# Side-chain changes in a minibinder against a Rhodobacterales aldolase

The helical site on this aldolase from Rhodobacterales intermixes hydrophobic side chains with charged ones, many of them lysines and arginines. A binder has to cover nonpolar surface while accommodating neighbouring groups that are costly to remove from water.

Target sequence: MTTFDEREAAFESKFAHDEKMQFIARMRRNRFMAVWASALKGETVEEAREYGKELVRTDLQNVSEDDVVEAVKGYLGDLADEAKIREKMVELLVEAKEQVMAEAEV

Starting minibinder, 83 residues: MTEEERRELARLADEFVREAVRARGLEGMPARELRELISDAAFVLESFLVGQKALFPEVTPRDPGFVEGAREEVAFFVAFAFR

The two are predicted to dock like this:
């Protein structure tokens, strides 16, 4: 084990016990997904904002991340395949968690 | 974030948590639990404003679009907390 591994495990443990942090990171990830998807469609910032609200609703109405993936898949059509969408889901969740944790420490 | 913004977000959190709790029939929860939920919701709204400013730098907690988004955000948070 390295110092980085211990620090990461400690952050993830704190994150798992803090429901507001889990909520914030998950919803920020969904909004990031919407911005990414809207950019591929050439949509305005306001359209991206509205799609973000829709994606958050989808996530909370269904307990599975698969429902979010299917919504984005339907939204993007041929602009991205499922593999790319799932890659972005993972990437943007990591980024959202890092941002939220940095904000909580300020 | 200015102190004025923080105060406004705290006010919205209080209002919207009480609204969401009522809608879910949770009025009977202990006062301590309600205060903690409101405090957590205020933090959620601070983070929400930070995220909104990254996309809309001019946004304020008093903008009608933000206020409606904040209402939904708190409702989602309460639903998440009690899922």
């Amino acid at each position: 084990m390295t110092t980085f591994d211990e620090r990461e495990a400690a952050f993830e443990s704190k994150f798992a016990h803090d429901e507001k942090m889990q909520f914030i990171a998950r919803m920020r990830r969904n909004r990031f997904m919407a911005v990414w998807a809207s950019a591929l469609k050439g949509e305005t910032v306001e359209e991206a904002r509205e799609y973000g609200k829709e994606l958050v609703r989808t996530d909370l109405q269904n307990v599975s991340e698969d429902d979010v993936v299917e919504a984005v898949k339907g939204y993007l059509g041929d602009l991205a395949d499922e593999a790319k969408i799932r890659e972005k889901m993972v990437e943007l969740l990591v980024e959202a968690k890092e941002q939220v944790m940095a904000e909580a420490e300020v | 974030m200015t102190e004025e913004e923080r105060r406004e977000l705290a006010r919205l959190a209080d209002e919207f948590v009480r609204e969401a709790v009522r809608a879910r029939g949770l009025e009977g929860m202990p006062a301590r639990e309600l205060r903690e939920l409101i405090s957590d919701a205020a933090f959620v709204l601070e983070s929400f404003l930070v995220g909104q400013k990254a996309l809309f730098p001019e946004v304020t907690p008093r903008d009608p679009g933000f206020v409606e988004g904040a209402r939904e955000e708190v409702a989602f948070f309460v639903a998440f907390a009690f899922r």

The binder meets the site mainly through its second and third helices. All structures and all shifts in binding described here come from computation, and none has been checked by experiment. Each step alters the baseline, meaning the best design so far, and is compared with it.

## Step 1: D40W

D40W is predicted to diminish binding. In the baseline, Asp40 on helix 2 lies against target Lys20 and forms a salt bridge with it. Tryptophan removes the charge and adds a bulky ring, either of which could be responsible, but the variant cannot be placed reliably on the target. Asp40 is retained.

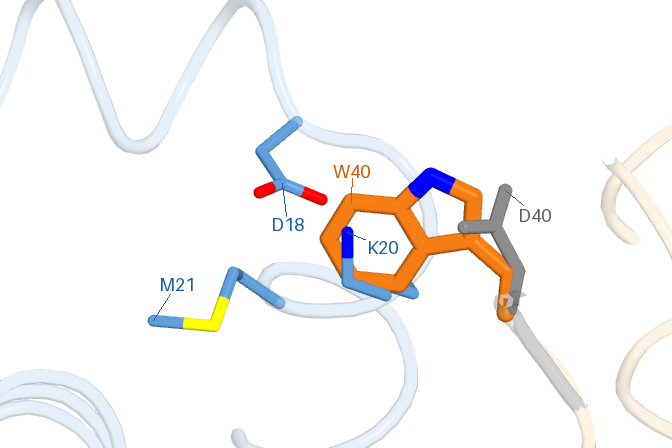
D40W overlaid on the earlier pose near target Asp18, Lys20 and Met21, with the old side chain gray, the new one orange and target residues blue. In every panel, a dashed line is a polar contact in that particular model; the text goes by what most predictions agree on, which may be fewer bonds.

## Step 2: F48Q

With F48Q, the design is predicted to bind worse. Phe48 on helix 2 rests against target Arg31, whereas the glutamine variant has no dependable binding arrangement. An aromatic ring offers arginine a broad, flat surface that a flexible amide probably cannot replace. The change is dropped.

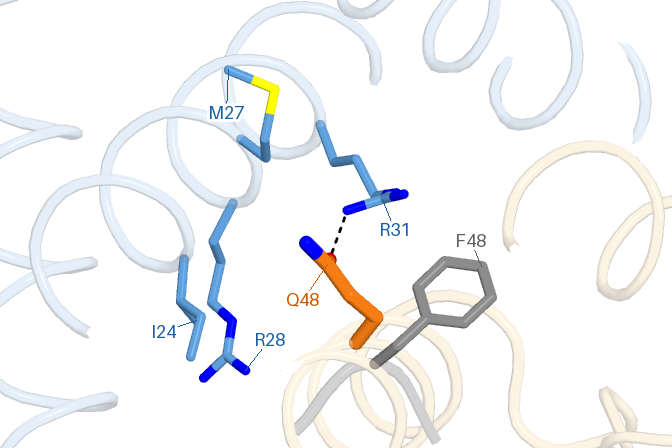
F48Q beside target Ile24, Met27, Arg28 and Arg31.

## Step 3: F76L

Predicted affinity is about the same after F76L. Phe76 on helix 3 touches target Phe23, Val56, Arg57 and Leu60, while the smaller leucine reaches only Leu60. The ring's wider reach therefore appears to bring little net benefit. The baseline stays as it is.

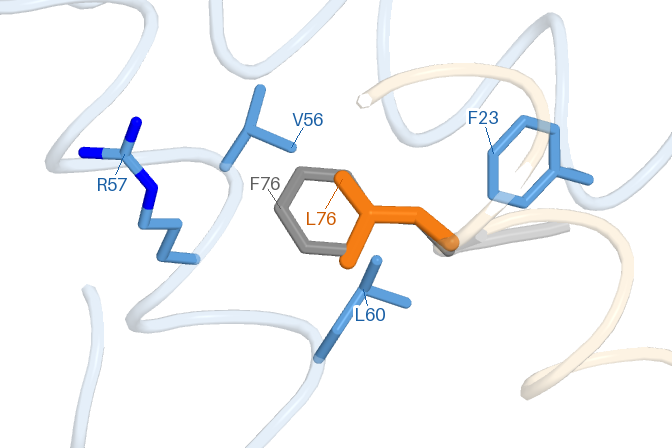
F76L among target Phe23, Val56, Arg57 and Leu60.

## Step 4: F43H/F77R

The F43H/F77R variant is expected to be a much weaker binder. Phe43 on helix 2 contacts target Lys20, Met21, Ile24 and Ala104, and Phe77 on helix 3 contacts target Lys20 and Phe23. With both replaced, no convincing complex emerges. Lost hydrophobic surface and a positive charge near Lys20 are plausible causes, although the effects of the two changes cannot be separated. Neither is kept.

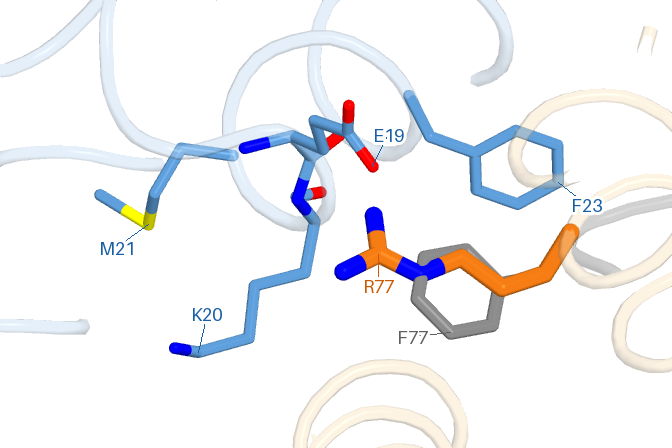
F77R overlaid on the earlier pose, with target Glu19, Lys20, Met21 and Phe23.

## Step 5: F76N

F76N is predicted to boost binding. Asn76 keeps contact with target Phe23 and Leu60 but gives up Val56 and Arg57. Elsewhere, binder Phe80 now reaches target Leu60, and binder Phe56 meets target Glu46. A compact, neutral amide may suit this partly polar spot and let neighbouring residues settle closer; smaller size alone seems insufficient, since leucine brings no gain. This variant becomes the baseline.

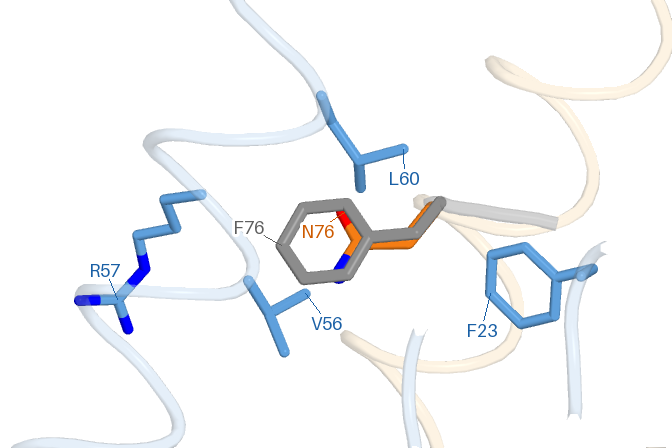
F76N with target Phe23, Val56, Arg57 and Leu60.

## Step 6: N76D

After N76D, the design is far less likely to bind, by the model. Asn76 sits against target Phe23 and Leu60, and the aspartate variant cannot be positioned with confidence. Because the two side chains are nearly the same shape, the likely cause is the cost of pressing a charge against nonpolar residues. Asn76 stays.

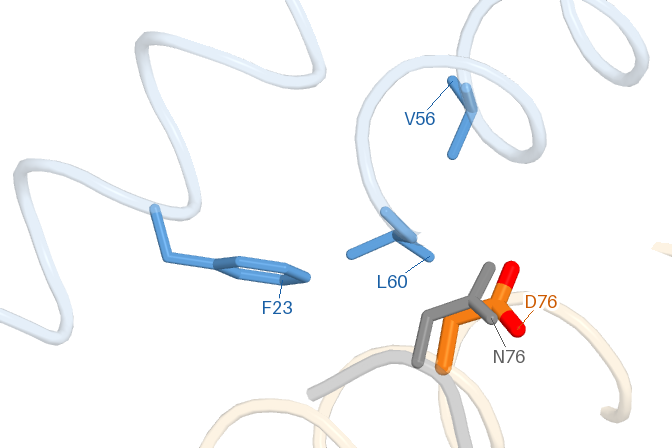
N76D next to target Phe23, Val56 and Leu60.

## Step 7: G51E

Predicted affinity is much higher with G51E. Gly51 on helix 2 makes no lasting contact, but glutamate extends along target Arg28 and Arg31 and forms salt bridges with both. This pairing apparently outweighs the loss of contacts between binder Leu55 and target Val45 and between binder Phe56 and target Glu46. Replacing glycine may also steady the helix. Glu51 is carried forward.

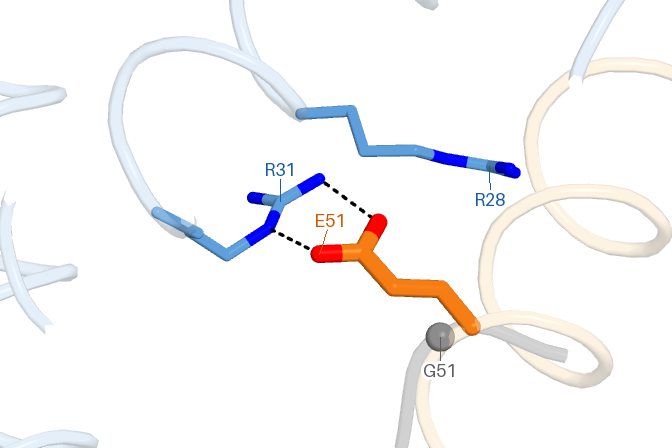
G51E with target Arg28 and Arg31.

## Step 8: F77Y

F77Y leaves predicted affinity essentially unchanged. Tyrosine lies against target Lys20 and Phe23 just as phenylalanine does, suggesting that the ring does the work and the hydroxyl is merely tolerated. The baseline keeps Phe77.

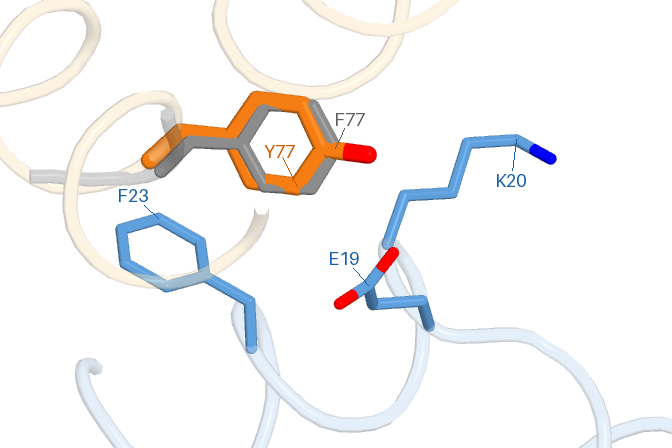
F77Y near target Glu19, Lys20 and Phe23.

## Step 9: D40E

The D40E variant is predicted to bind about as well as the baseline. The longer acid still touches target Lys20 but loses the salt bridge, while binder Phe43 gains contact with target Ala104. That particular bridge thus seems dispensable, and tryptophan's penalty may instead reflect bulk or the loss of nearby negative charge. Asp40 remains.

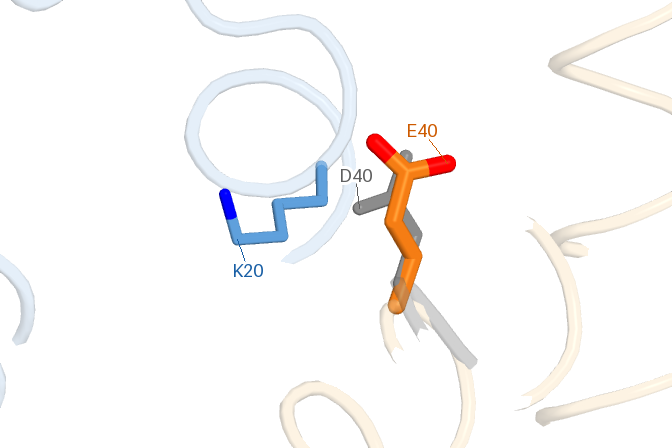
D40E beside target Lys20.

## Step 10: E73F

E73F is predicted to diminish binding sharply. Glu73 on helix 3 touches target Phe23 and pairs with target Arg31; with phenylalanine, the binder finds no well-defined placement. Any hydrophobic contact a ring might offer apparently cannot compensate for the missing charge pair, and its bulk may also interfere. The change is discarded.

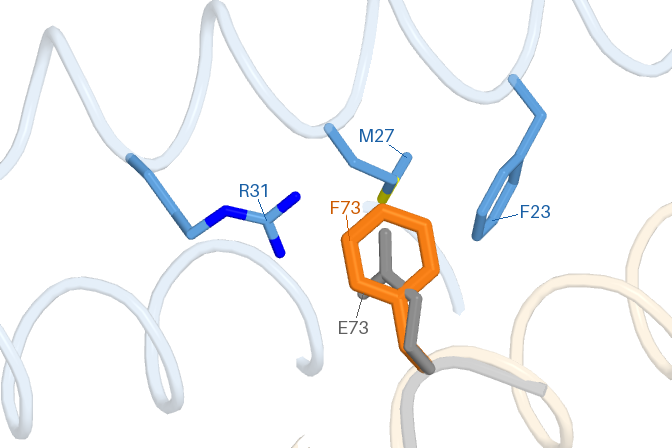
E73F overlaid on the earlier pose, with target Phe23, Met27 and Arg31.

## Step 11: F48Y

With F48Y, the design is about equally likely to bind, by the model. Tyrosine preserves the contact with target Arg31. Together with the glutamine result, this suggests that the position needs a ring and can accept a polar group at its tip. Phe48 is left in place.

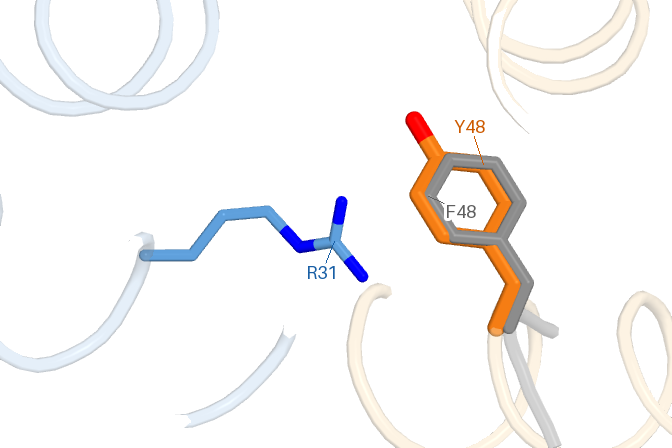
F48Y alongside target Arg31.

## Step 12: F77V

The F77V variant is predicted to bind far worse. Valine still touches target Phe23 but no longer reaches Lys20. Binder Glu73 also loses contact with target Phe23, and binder Phe80 with target Leu60. The short, branched side chain probably leaves helix 3 less well seated than either aromatic residue does. Phe77 is retained.

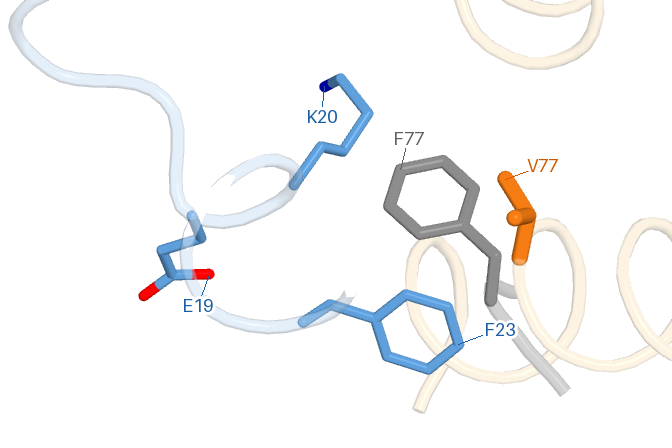
F77V with target Glu19, Lys20 and Phe23.

## Step 13: E73D

Predicted affinity holds roughly steady with E73D. Aspartate loses contact with target Phe23 but keeps the salt bridge to Arg31, while binder Phe43 and Leu55 pick up target Ala104 and Val45, respectively. Set beside E73F, this implies that charge matters more here than length. The baseline keeps Glu73.

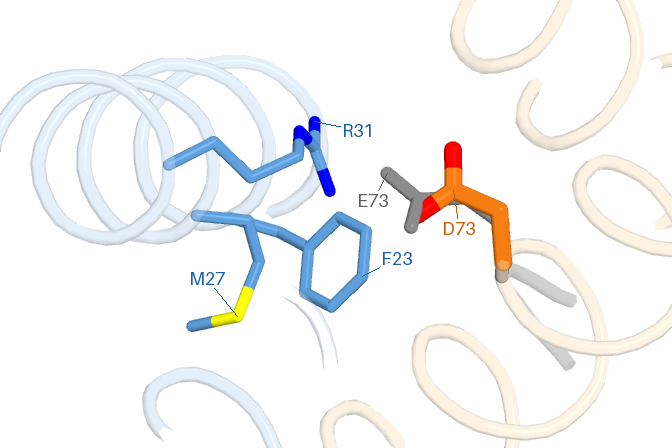
E73D near target Phe23, Met27 and Arg31.

## Step 14: S47E/E73L

S47E/E73L is expected to give a far weaker binder. Ser47 on helix 2 fits against target Ile24 and hydrogen-bonds to target Arg28, partly through backbone atoms, while binder Glu73 touches target Phe23 and bridges to Arg31. The variant yields no trustworthy complex. Losing the acid at position 73 would be consistent with E73F, but crowding at position 47 could also contribute. Both changes are set aside.

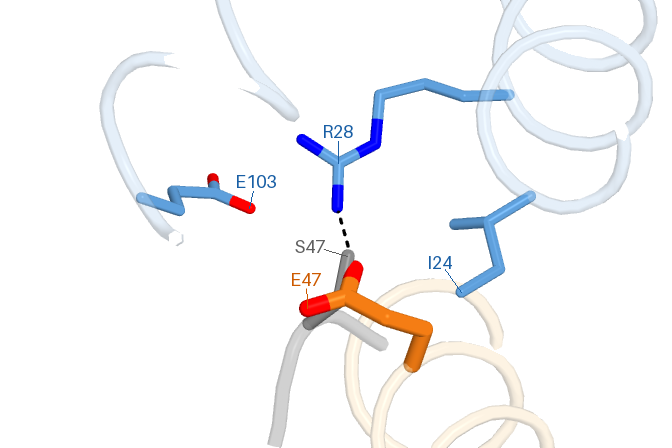
S47E among target Ile24, Arg28 and Glu103.

## Step 15: G69D/A81V

The G69D/A81V variant is predicted to bind better. On helix 3, Gly69 has no consistent partner, whereas Asp69 forms a salt bridge with target Lys53. Position 81 only grazes target Glu19, as either alanine or valine. The new bridge is a plausible explanation, but neither change is tested alone, so the gain belongs to the pair. Both enter the baseline.

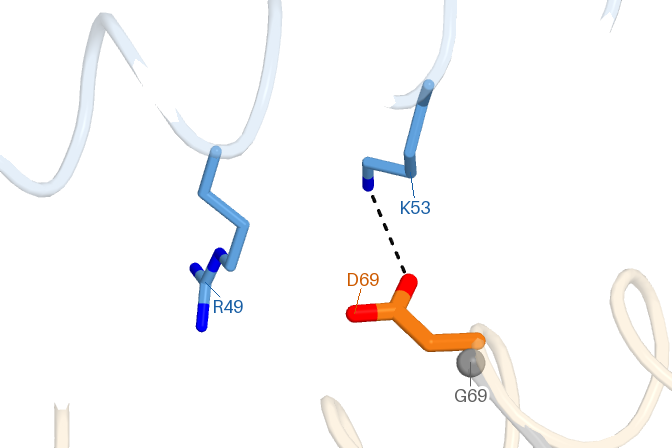
G69D with target Arg49 and Lys53.

## Step 16: F43D/R83H

F43D/R83H has little effect on predicted affinity. Asp43 gives up the ring's contacts with target Met21 and Ile24, but stays against Lys20 and forms a salt bridge with it. At the binder's C-terminus, His83 loses the bridge that arginine makes to target Glu19, and elsewhere binder Val50 parts from target Glu103. Gains and losses may cancel, although the individual effects are unknown. The pair is not adopted.

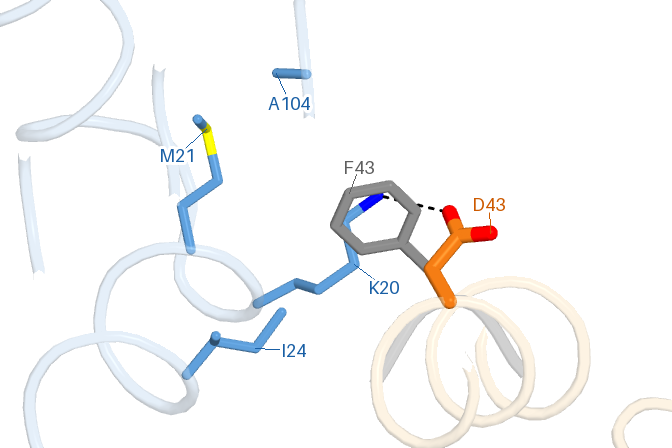
F43D beside target Lys20, Met21, Ile24 and Ala104.

## The G51E/G69D/F76N/A81V design

The best design of the series carries G51E/G69D/F76N/A81V and is predicted to bind far better than the start, with a confidently modelled interface.

Final sequence: MTEEERRELARLADEFVREAVRARGLEGMPARELRELISDAAFVLESFLVEQKALFPEVTPRDPGFVEDAREEVANFVAFVFR

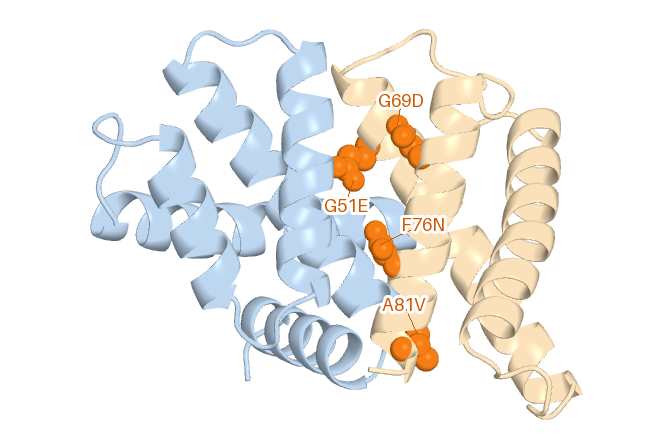
The whole final complex, with the target pale blue, the binder pale orange and the side chains that differ from the start as orange spheres.

## What this target asks of a binder

The predictions favor acidic side chains placed opposite the target's basic residues. Binder Glu51 engages target Arg28 and Arg31, and either glutamate or aspartate at position 73 pairs with Arg31. Binder Asp69, favored together with Val81, reaches target Lys53, while binder Asp40 and Glu72 pair with target Lys20 and Arg57, respectively.

They also favor phenylalanine or tyrosine at binder position 48, against target Arg31, and at position 77, against target Lys20 and Phe23. Position 76 does best with compact, neutral asparagine among the residues tried. The ring at position 43 appears replaceable by aspartate, at least alongside R83H.

The changes to avoid, by the model, are a negative charge at position 76, tryptophan at 40, glutamine at 48, valine at 77 and a hydrophobic replacement for the acid at 73. Even on this basic surface, an added acid is predicted to help only where it has a positive partner within reach.